The target is a DUF371 domain-containing protein from Archaea.

Target sequence: MKNNSLYEVIFAHGHKNILASHKTTIEFTKDLELSKKGDCIVAVASSKSLIELNDEFKKRLKKNNSKLAIIIEIEGLTEKIIANGTPKLLLSNTREIVIRKSDYIDDRTLAIKADKAACDLSANLRKKLKDPKKIVKITLWIN

Starting nanobody, numbered sequentially like the target: QVQLQESGGGLVQPGGSLRLSCAASGTTSGLTYAGWYRQAPGKERELVASISNDDNTIYAESVEGRFTISRDNVKNTLYLQMNSLKPEDTAMYYCRDWERDSWGQGTQVTVSS

Folding the sequences together gives this model.
Amino acid sequence: MKNNSLYEVIFAHGHKNILASHKTTIEFTKDLELSKKGDCIVAVASSKSLIELNDEFKKRLKKNNSKLAIIIEIEGLTEKIIANGTPKLLLSNTREIVIRKSDYIDDRTLAIKADKAACDLSANLRKKLKDPKKIVKITLWIN
Amino acid sequence: QVQLQESGGGLVQPGGSLRLSCAASGTTSGLTYAGWYRQAPGKERELVASISNDDNTIYAESVEGRFTISRDNVKNTLYLQMNSLKPEDTAMYYCRDWERDSWGQGTQVTVSS
């Protein structure tokens, strides 16, 4: 089995206030508190932020037409999101990671042109994300 | 490769206190994202508390305000201070290192008069 070698693993938690209803983004945050309006946030207490990602991973993600898989796993359920990197990424935010369906880029943006947003996650997975006792494993993988 | 060893369990009366320890060996980077689980007979293993890389802590609702998780990365040790213990806290308690997908062997806590 050939592994493409460049990946990151992030651990996080669910939270009672996760709605996962946002139509165009998915977000992970280091914050422990989730305000009542965090409809893009799907995981809290993230073990890494964008600035903490490995430098070689960041370099690969910033190549033209780079392809990123984001795999969210909680209690045996998985969701795979496919998105793109771009040389325009900043990857510098210290607290938040945002995956966007659009081409918009700010300092929180990990990836653009995603095939799924928060609302597109399966109903069973979104239900499990509401439990703060559940660990969320997020794998970022570049071809 | 990481080995986790729990200690500090035992028999205690309701309202008493215990401090659990989990010593990690086989690592130079310490316990960076780790926690405590417990399992009572006939029940599923449940998260009790976790501590993140940034020292953010999360507690199960049933233990919040009574238990405190902490970590000493010089000693590579994770702690759980358990105060105001209740009979329903009776369980086998396990240390967990998520980054290395490792579990300890467990230490029994029994709260009984």
């Amino acid at each position: 089995m050939k592994n493409n070698s460049l990946y990151e693993v992030i651990f996080a938690h669910g939270h009672k206030n996760i709605l996962a209803s946002h139509k165009t983004t998915i977000e992970f945050t280091k914050d422990l508190e989730l305000s009542k309006k965090g409809d893009c946030i799907v995981a809290v207490a993230s073990s890494k932020s964008l600035i903490e990602l490995n430098d070689e991973f960041k370099k690969r993600l910033k190549k033209n037409n780079s392809k990123l898989a984001i795999i969210i796993e909680i209690e045996g359920l998985t969701e795979k999101i496919i998105a793109n990197g771009t040389p325009k990424l900043l990857l510098s935010n210290t607290r938040e990671i945002v995956i966007r369906k659009s081409d918009y880029i700010d300092d929180r943006t990990l990836a653009i042109k995603a095939d799924k947003a928060a609302c597109d996650l399966s109903a069973n997975l979104r239900k499990k994300l509401k439990d703060p006792k559940k660990i969320v494993k997020i794998t970022l993988w570049i071809n | 490769q990481v080995q986790l060893q729990e200690s500090g369990g035992g028999l205690v009366q309701p309202g008493g206190s215990l401090r659990l320890s989990c010593a990690a060996s086989g690592t130079t980077s310490g316990l960076t994202y780790a926690g405590w689980y417990r399992q009572a007979p006939g029940k599923e293993r449940e998260l009790v508390a976790s501590i993140s890389n940034d020292d953010n802590t999360i507690y199960a609702e049933s233990v919040e305000g009574r238990f405190t998780i902490s970590r000493d990365n010089v000693k590579n040790t994770l702690y759980l201070q358990m105060n105001s213990l209740k009979p329903e806290d009776t369980a086998m308690y396990y240390c967990r290192d998520w980054e290395r997908d490792s579990w300890g062997q467990g230490t029994q806590v029994t709260v009984s008069s």

All structures and binding outcomes here are computer predictions, not measurements.

## Candidate 1

Problem: Are the binder replacements S52N and E99D predicted to be harmful or helpful?

Solution: Very harmful, apparently. In the starting design, S52 in CDR2 grazes target A45, and E99 in CDR3 grazes target F11. The candidate has no reliable docking position, so these light contacts explain little. The starting design remains the incumbent, the best so far.

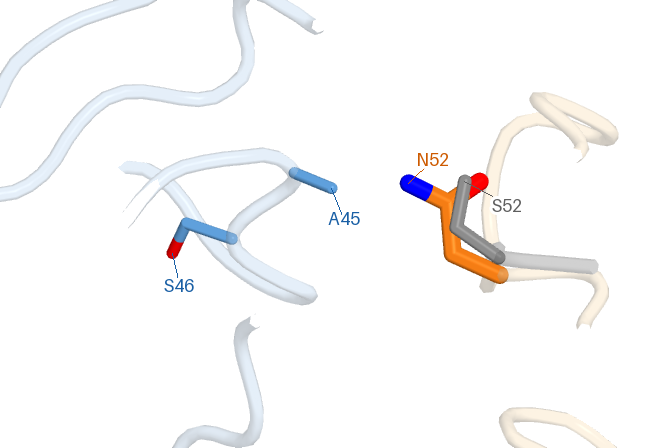
S52N near target A45 and S46, with the old side chain gray, the new one orange and target residues blue. Each close-up shows one of several predicted models, with close polar atoms joined by dashes; the discussion ignores those that don't recur across predictions.

## Candidate 2

Problem: If the binder carried Y33F and S50H, would its predicted binding get stronger?

Solution: No, it would weaken sharply. Y33 in CDR1 rests against target F11, H13 and S47 and hydrogen-bonds to the target's A45 backbone, while S50 in CDR2 hydrogen-bonds to target H13. Removing the tyrosine hydroxyl and enlarging the serine could disturb both bonds, though the model settles on no arrangement.

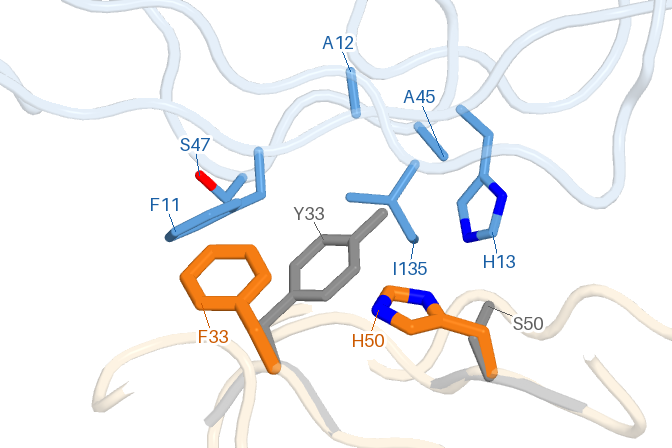
Y33F and S50H laid onto the incumbent's pose, near target F11, H13, A45 and S47.

## Candidate 3

Problem: True or false: A34V with S52N would cost the binder some of its predicted binding.

Solution: False; it gains binding and becomes the incumbent. Position 34 in CDR1 makes no lasting target contact either way. Where S52 only brushed target A45, N52 hydrogen-bonds to its backbone, plausibly because the amide reaches farther. S52N also appeared in candidate 1, so either E99D hurt there or A34V matters here.

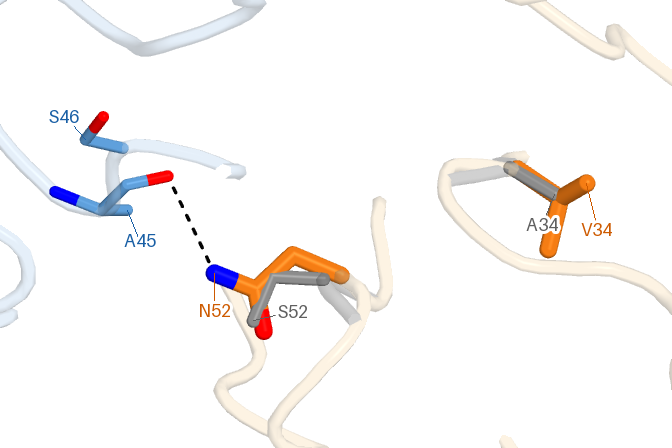
S52N and A34V, with target A45 and S46.

## Candidate 4

Problem: Is the CDR2 pair N53R and I58V harmful or helpful in the model?

Solution: Strongly harmful, it seems. In the incumbent, N53 lies against target S47, and I58 against target H13 and L32. A long, charged arginine might fit poorly, and valine has less reach, but no dependable complex emerges to separate these effects.

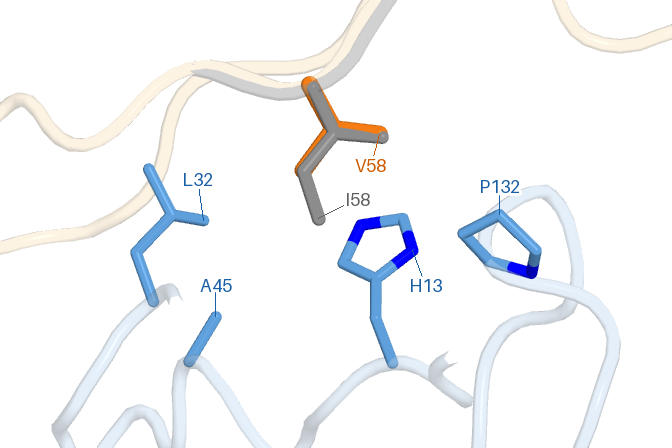
I58V laid onto the incumbent's pose, near target H13 and L32.

## Candidate 5

Problem: With Y33F and I58V, would the binder be expected to bind more strongly?

Solution: No, far more weakly. The incumbent's Y33 hydrogen-bonds to target H13 and the A45 backbone. F33 still meets target F11 and S47, but loses both bonds and its packing with H13. V58 keeps target H13 but no longer reaches target L32. Either loss could contribute.

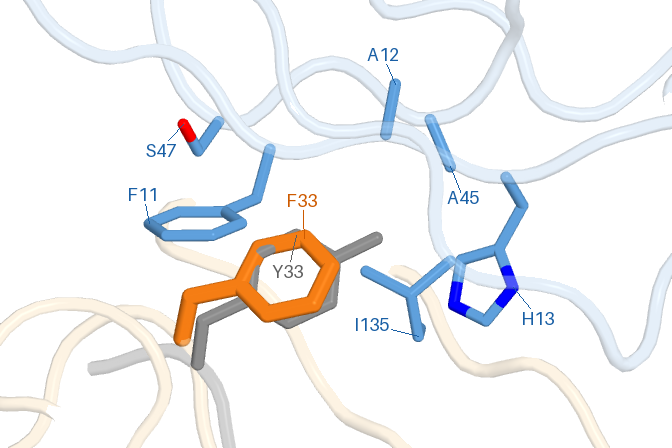
Y33F among target F11, H13, A45 and S47.

## Candidate 6

Problem: True or false: S29V, Y33F and I58V together would reduce predicted binding.

Solution: True, much is lost. Position 29 in CDR1 has no stable contact before or after. F33 again lacks the hydrogen bonds, V58 misses target L32, and binder N53 leaves target S47. New packing of F33 on target I135 and a salt bridge from framework E46 to target K133 evidently do not compensate.

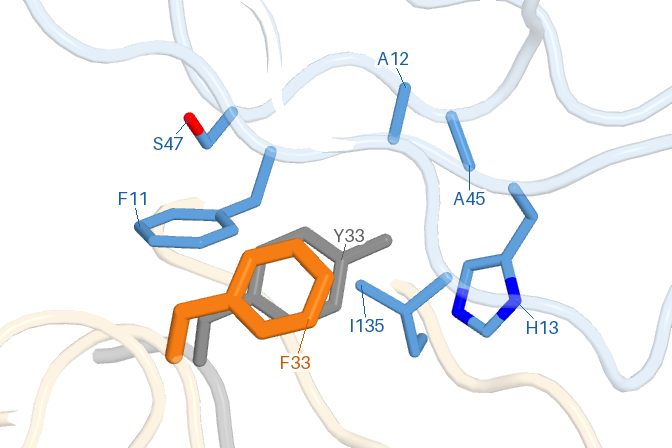
Y33F with target F11, H13, A45, S47 and I135.

## Candidate 7

Problem: Do S50G and N56V look harmful or helpful to modelled binding?

Solution: Decidedly harmful. Glycine has no hydroxyl to replace the bond from S50 to target H13. Valine might seem suited to target L32, which N56 in CDR2 leans on, but the candidate finds no convincing placement to show this.

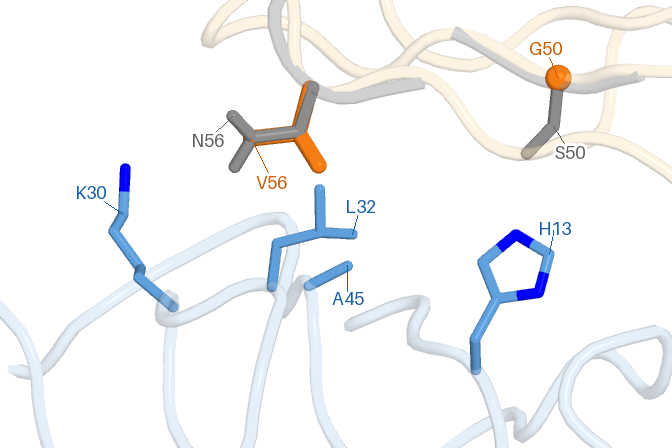
N56V and S50G laid onto the incumbent's pose, near target H13, K30 and L32.

## Candidate 8

Problem: Would Y33T and T57V strengthen computed binding?

Solution: No, they would weaken it greatly, leaving the docking uncertain. T57 in CDR2 only skims target L32, whereas Y33 spans target F11, H13, A45 and S47. Threonine keeps a hydroxyl but lacks the ring and reach of tyrosine, making Y33T the likelier cause.

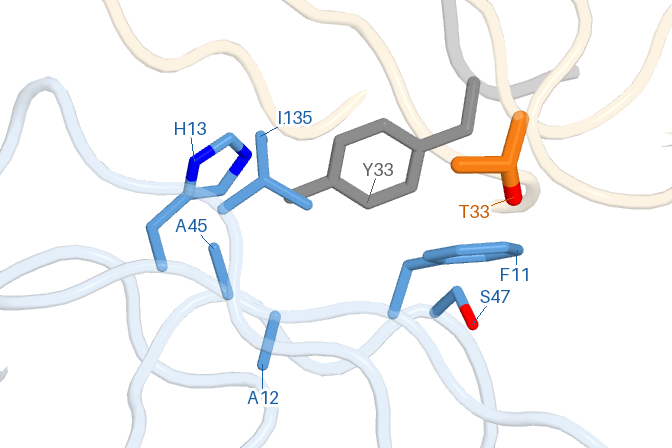
Y33T near target F11, H13, A45 and S47.

## Candidate 9

Problem: True or false: T32N, N56S and I58V would cost the binder predicted affinity.

Solution: False; affinity rises, and all three carry forward in the new incumbent. Binder position 32 in CDR1 still has no consistent contact. S56 packs against target L32 as N56 did, while V58 keeps only target H13.

Elsewhere, binder E46 gains a salt bridge to target K133, N52 bonds to the target's S46 backbone, and binder D54 no longer sits near the like-charged target E52. These changes may outweigh the lost packing of Y33 on target H13 and N53 on target S47. No single replacement can be credited, but I58V is tolerable here, which casts suspicion on its earlier partners N53R and Y33F.

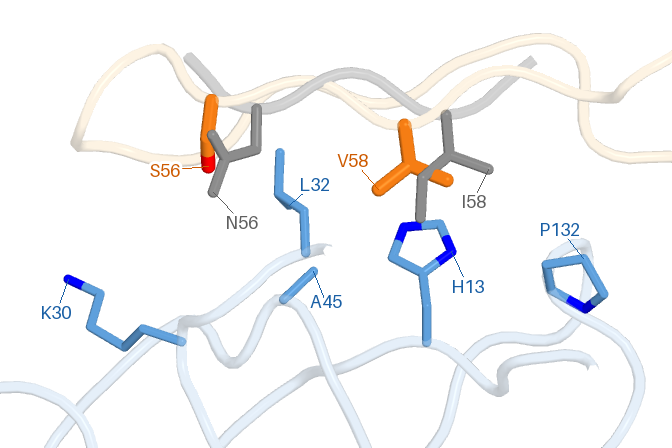
I58V and N56S, with target H13, K30 and L32.

## Candidate 10

Problem: Are D54S and E99D harmful or helpful, as predicted?

Solution: Very harmful, apparently, with no trustworthy pose. D54 in CDR2 lightly touches target K30 and R95, and E99 now packs against target F11. Serine gives up a charge that may suit those basic residues, while the shorter aspartate may not reach the ring.

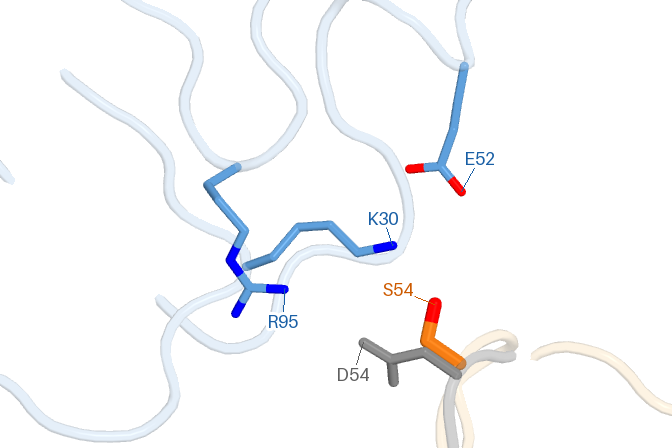
D54S laid onto the incumbent's pose, near target K30, E52 and R95.

## Candidate 11

Problem: If the binder carried S29D and N52H, would modelled binding get stronger?

Solution: No, it would fall steeply. Position 29 still makes no regular contact. H52 hydrogen-bonds to target H13, whereas N52 bonded to the target's S46 backbone. This suggests that a hydrogen bond's partner matters, although the added charge at 29 cannot be excluded.

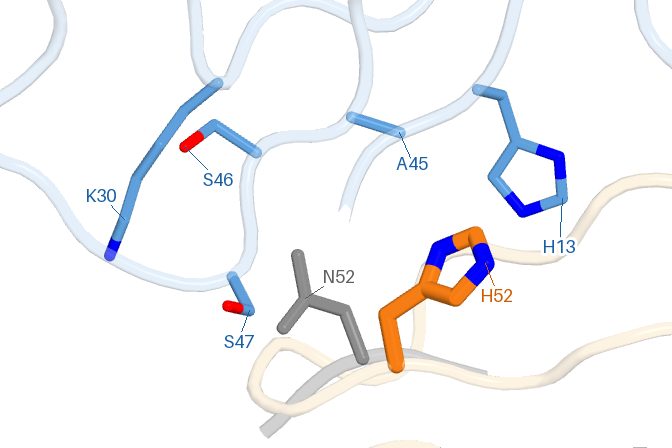
N52H with target H13, A45, S46 and S47.

## Candidate 12

Problem: True or false: S29V, N52S and W98V would lower expected binding.

Solution: True, and by a lot; the model cannot place the binder reliably. S29 has no steady contact to lose, but N52 bonds to the target's S46 backbone, and W98 in CDR3 covers target F11 and I135. Serine has less reach, and valine probably cannot cover that hydrophobic patch.

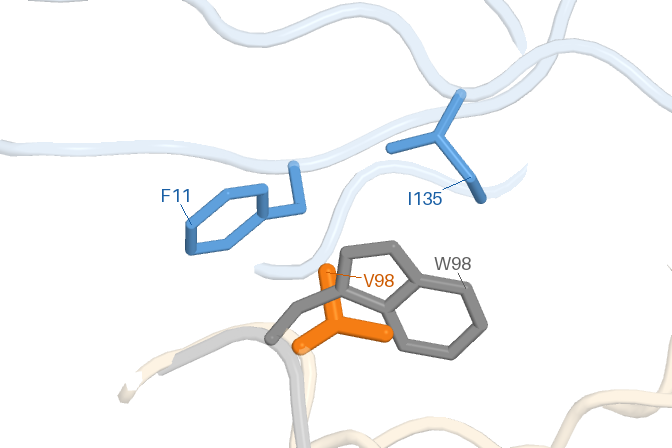
W98V laid onto the incumbent's pose, near target F11 and I135.

## Candidate 13

Problem: Is T57W with E99M harmful or helpful to predicted binding?

Solution: Severely harmful, it appears, and no clear complex forms. T57 just brushes target L32, and tryptophan may be too bulky there. Methionine could in principle pack against target F11 as E99 does, so the contacts leave the cause open.

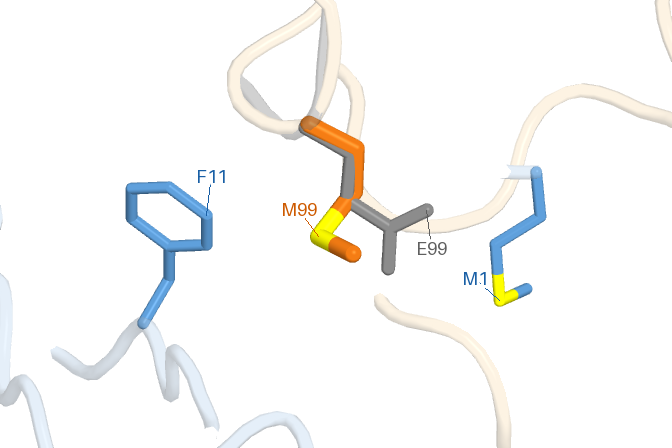
E99M laid onto the incumbent's pose, near target M1 and F11.

## Candidate 14

Problem: Would Y33I, D54S and V58I make computed binding stronger?

Solution: No, much weaker, without a credible pose. V58I restores an earlier residue beside target H13, and D54S removes the charge near target K30 and R95. Y33I may matter most, since isoleucine offers neither an aromatic ring for target F11 nor a hydroxyl for the A45 backbone.

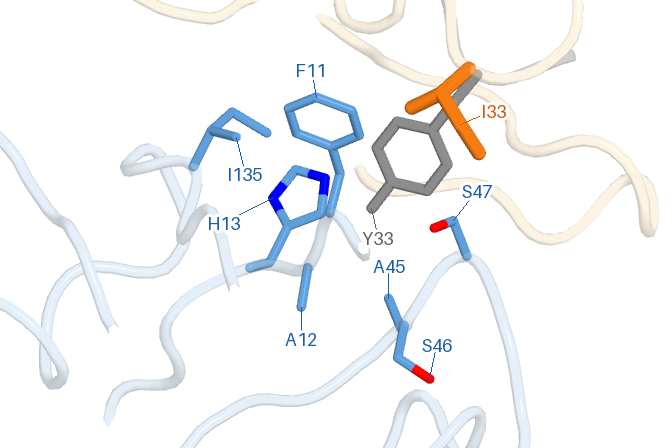
Y33I laid onto the incumbent's pose, near target F11, A45 and S47.

## Candidate 15

Problem: True or false: S50R and D54P would take away predicted binding.

Solution: True, a great deal. R50 trades serine's hydrogen bond to target H13 for packing on target H13 and I135 and bonds to the target's P132 and K133 backbone. P54 grazes target K30 and L32 instead of K30 and R95.

The binder shifts, bringing Y33 against target A12 and I135, and V58 against target K133. It loses the E46 salt bridge and the bonds from N52 and N53 to the target's S46 and S47 backbone. The new contacts seem a poor exchange.

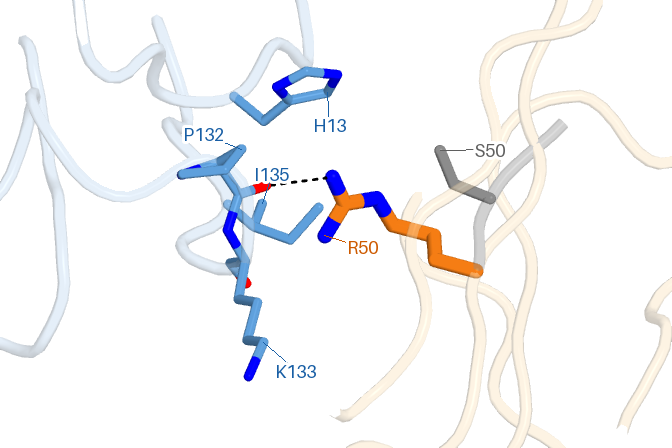
S50R with target H13, P132, K133 and I135.

## Candidate 16

Problem: Are S50F and N52Q harmful or helpful in the prediction?

Solution: Highly harmful, apparently, with the binder's position unresolved. Phenylalanine is bulky and cannot reproduce the bond from S50 to target H13. Glutamine keeps the amide of N52, but its extra carbon may misalign it with the target's S46 backbone.

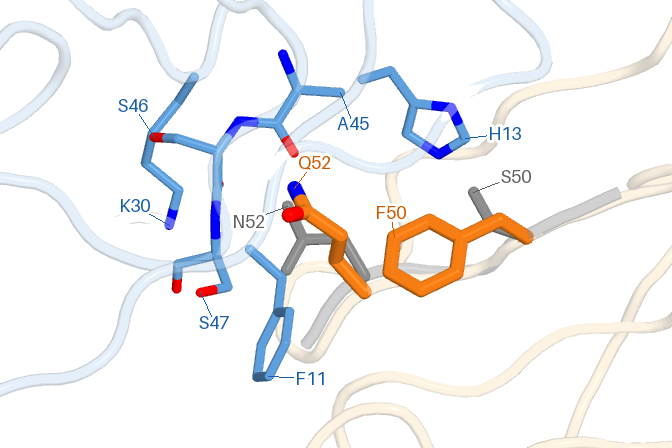
N52Q and S50F laid onto the incumbent's pose, near target H13, A45 and S46.

## Candidate 17

Problem: If the binder carried Y33F, D54G and E99R, would predicted binding improve?

Solution: No, it would drop heavily, and no firm pose results. F33 cannot bond to the target's A45 backbone, G54 removes the acid near target K30 and R95, and R99 reverses the charge beside target F11. Any of these could be responsible.

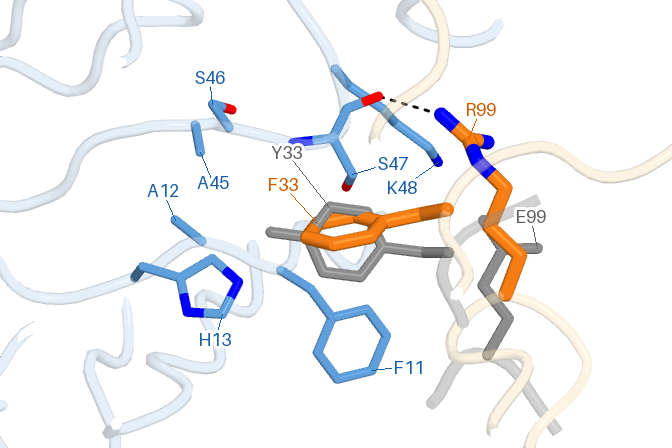
Y33F and E99R, with target F11, H13, A45 and S47.

## Candidate 18

Problem: True or false: Y33W and N52H would cost the binder modelled affinity.

Solution: True, the loss is large, and the docking is unreliable. Y33 and N52 bond to the target backbone at A45 and S46. Both replacements can form hydrogen bonds, but their larger side chains probably present the polar atoms in different places.

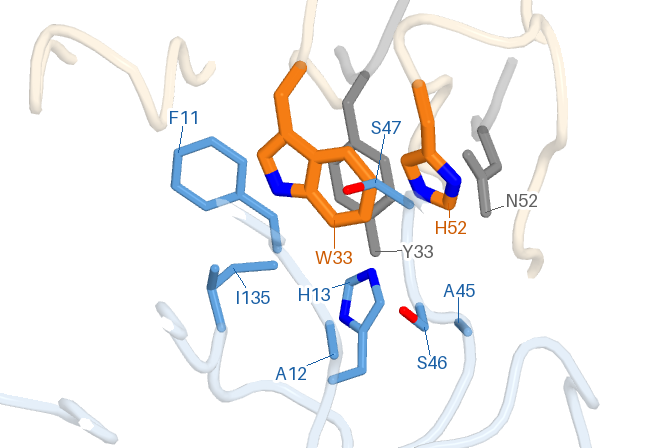
Y33W and N52H near target F11, H13, A45 and S46.

## What this target wants

The best design is candidate 9, carrying T32N, A34V, S52N, N56S and I58V. Its predicted binding is far better than the starting design's, though the modelled interface is only moderately certain.

Final sequence: QVQLQESGGGLVQPGGSLRLSCAASGTTSGLNYVGWYRQAPGKERELVASINNDDSTVYAESVEGRFTISRDNVKNTLYLQMNSLKPEDTAMYYCRDWERDSWGQGTQVTVSS

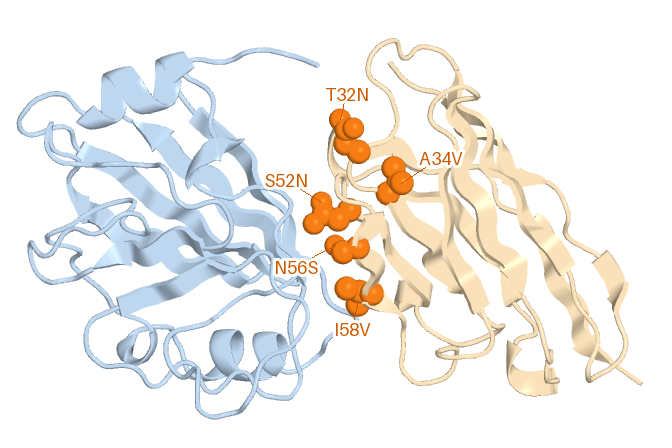
The whole final complex, with the target pale blue, the binder pale orange and side chains that differ from the start as orange spheres.

The predictions favor aromatic packing beside well-placed hydrogen bonds. Binder Y33 provides both, with its ring on target F11 and S47 and a bond to the A45 backbone. W98 covers target F11 and I135, and E99 also meets F11. In CDR2, small polar S50 bonds to target H13, while the amides N52 and N53 bond to the target's S46 and S47 backbone. Compact S56 and V58 suffice against target L32 and H13, respectively. In the framework, acidic E46 pairs with target K133, against which binder L47 and A60 pack.

The predictions argue against replacing binder Y33, even with another aromatic, changing the size of S50, enlarging N52, shrinking W98, or giving up D54 or E99. Every candidate combines replacements, so these preferences are inferences, best supported where different substitutions repeatedly fare badly, as at binder positions 33 and 50.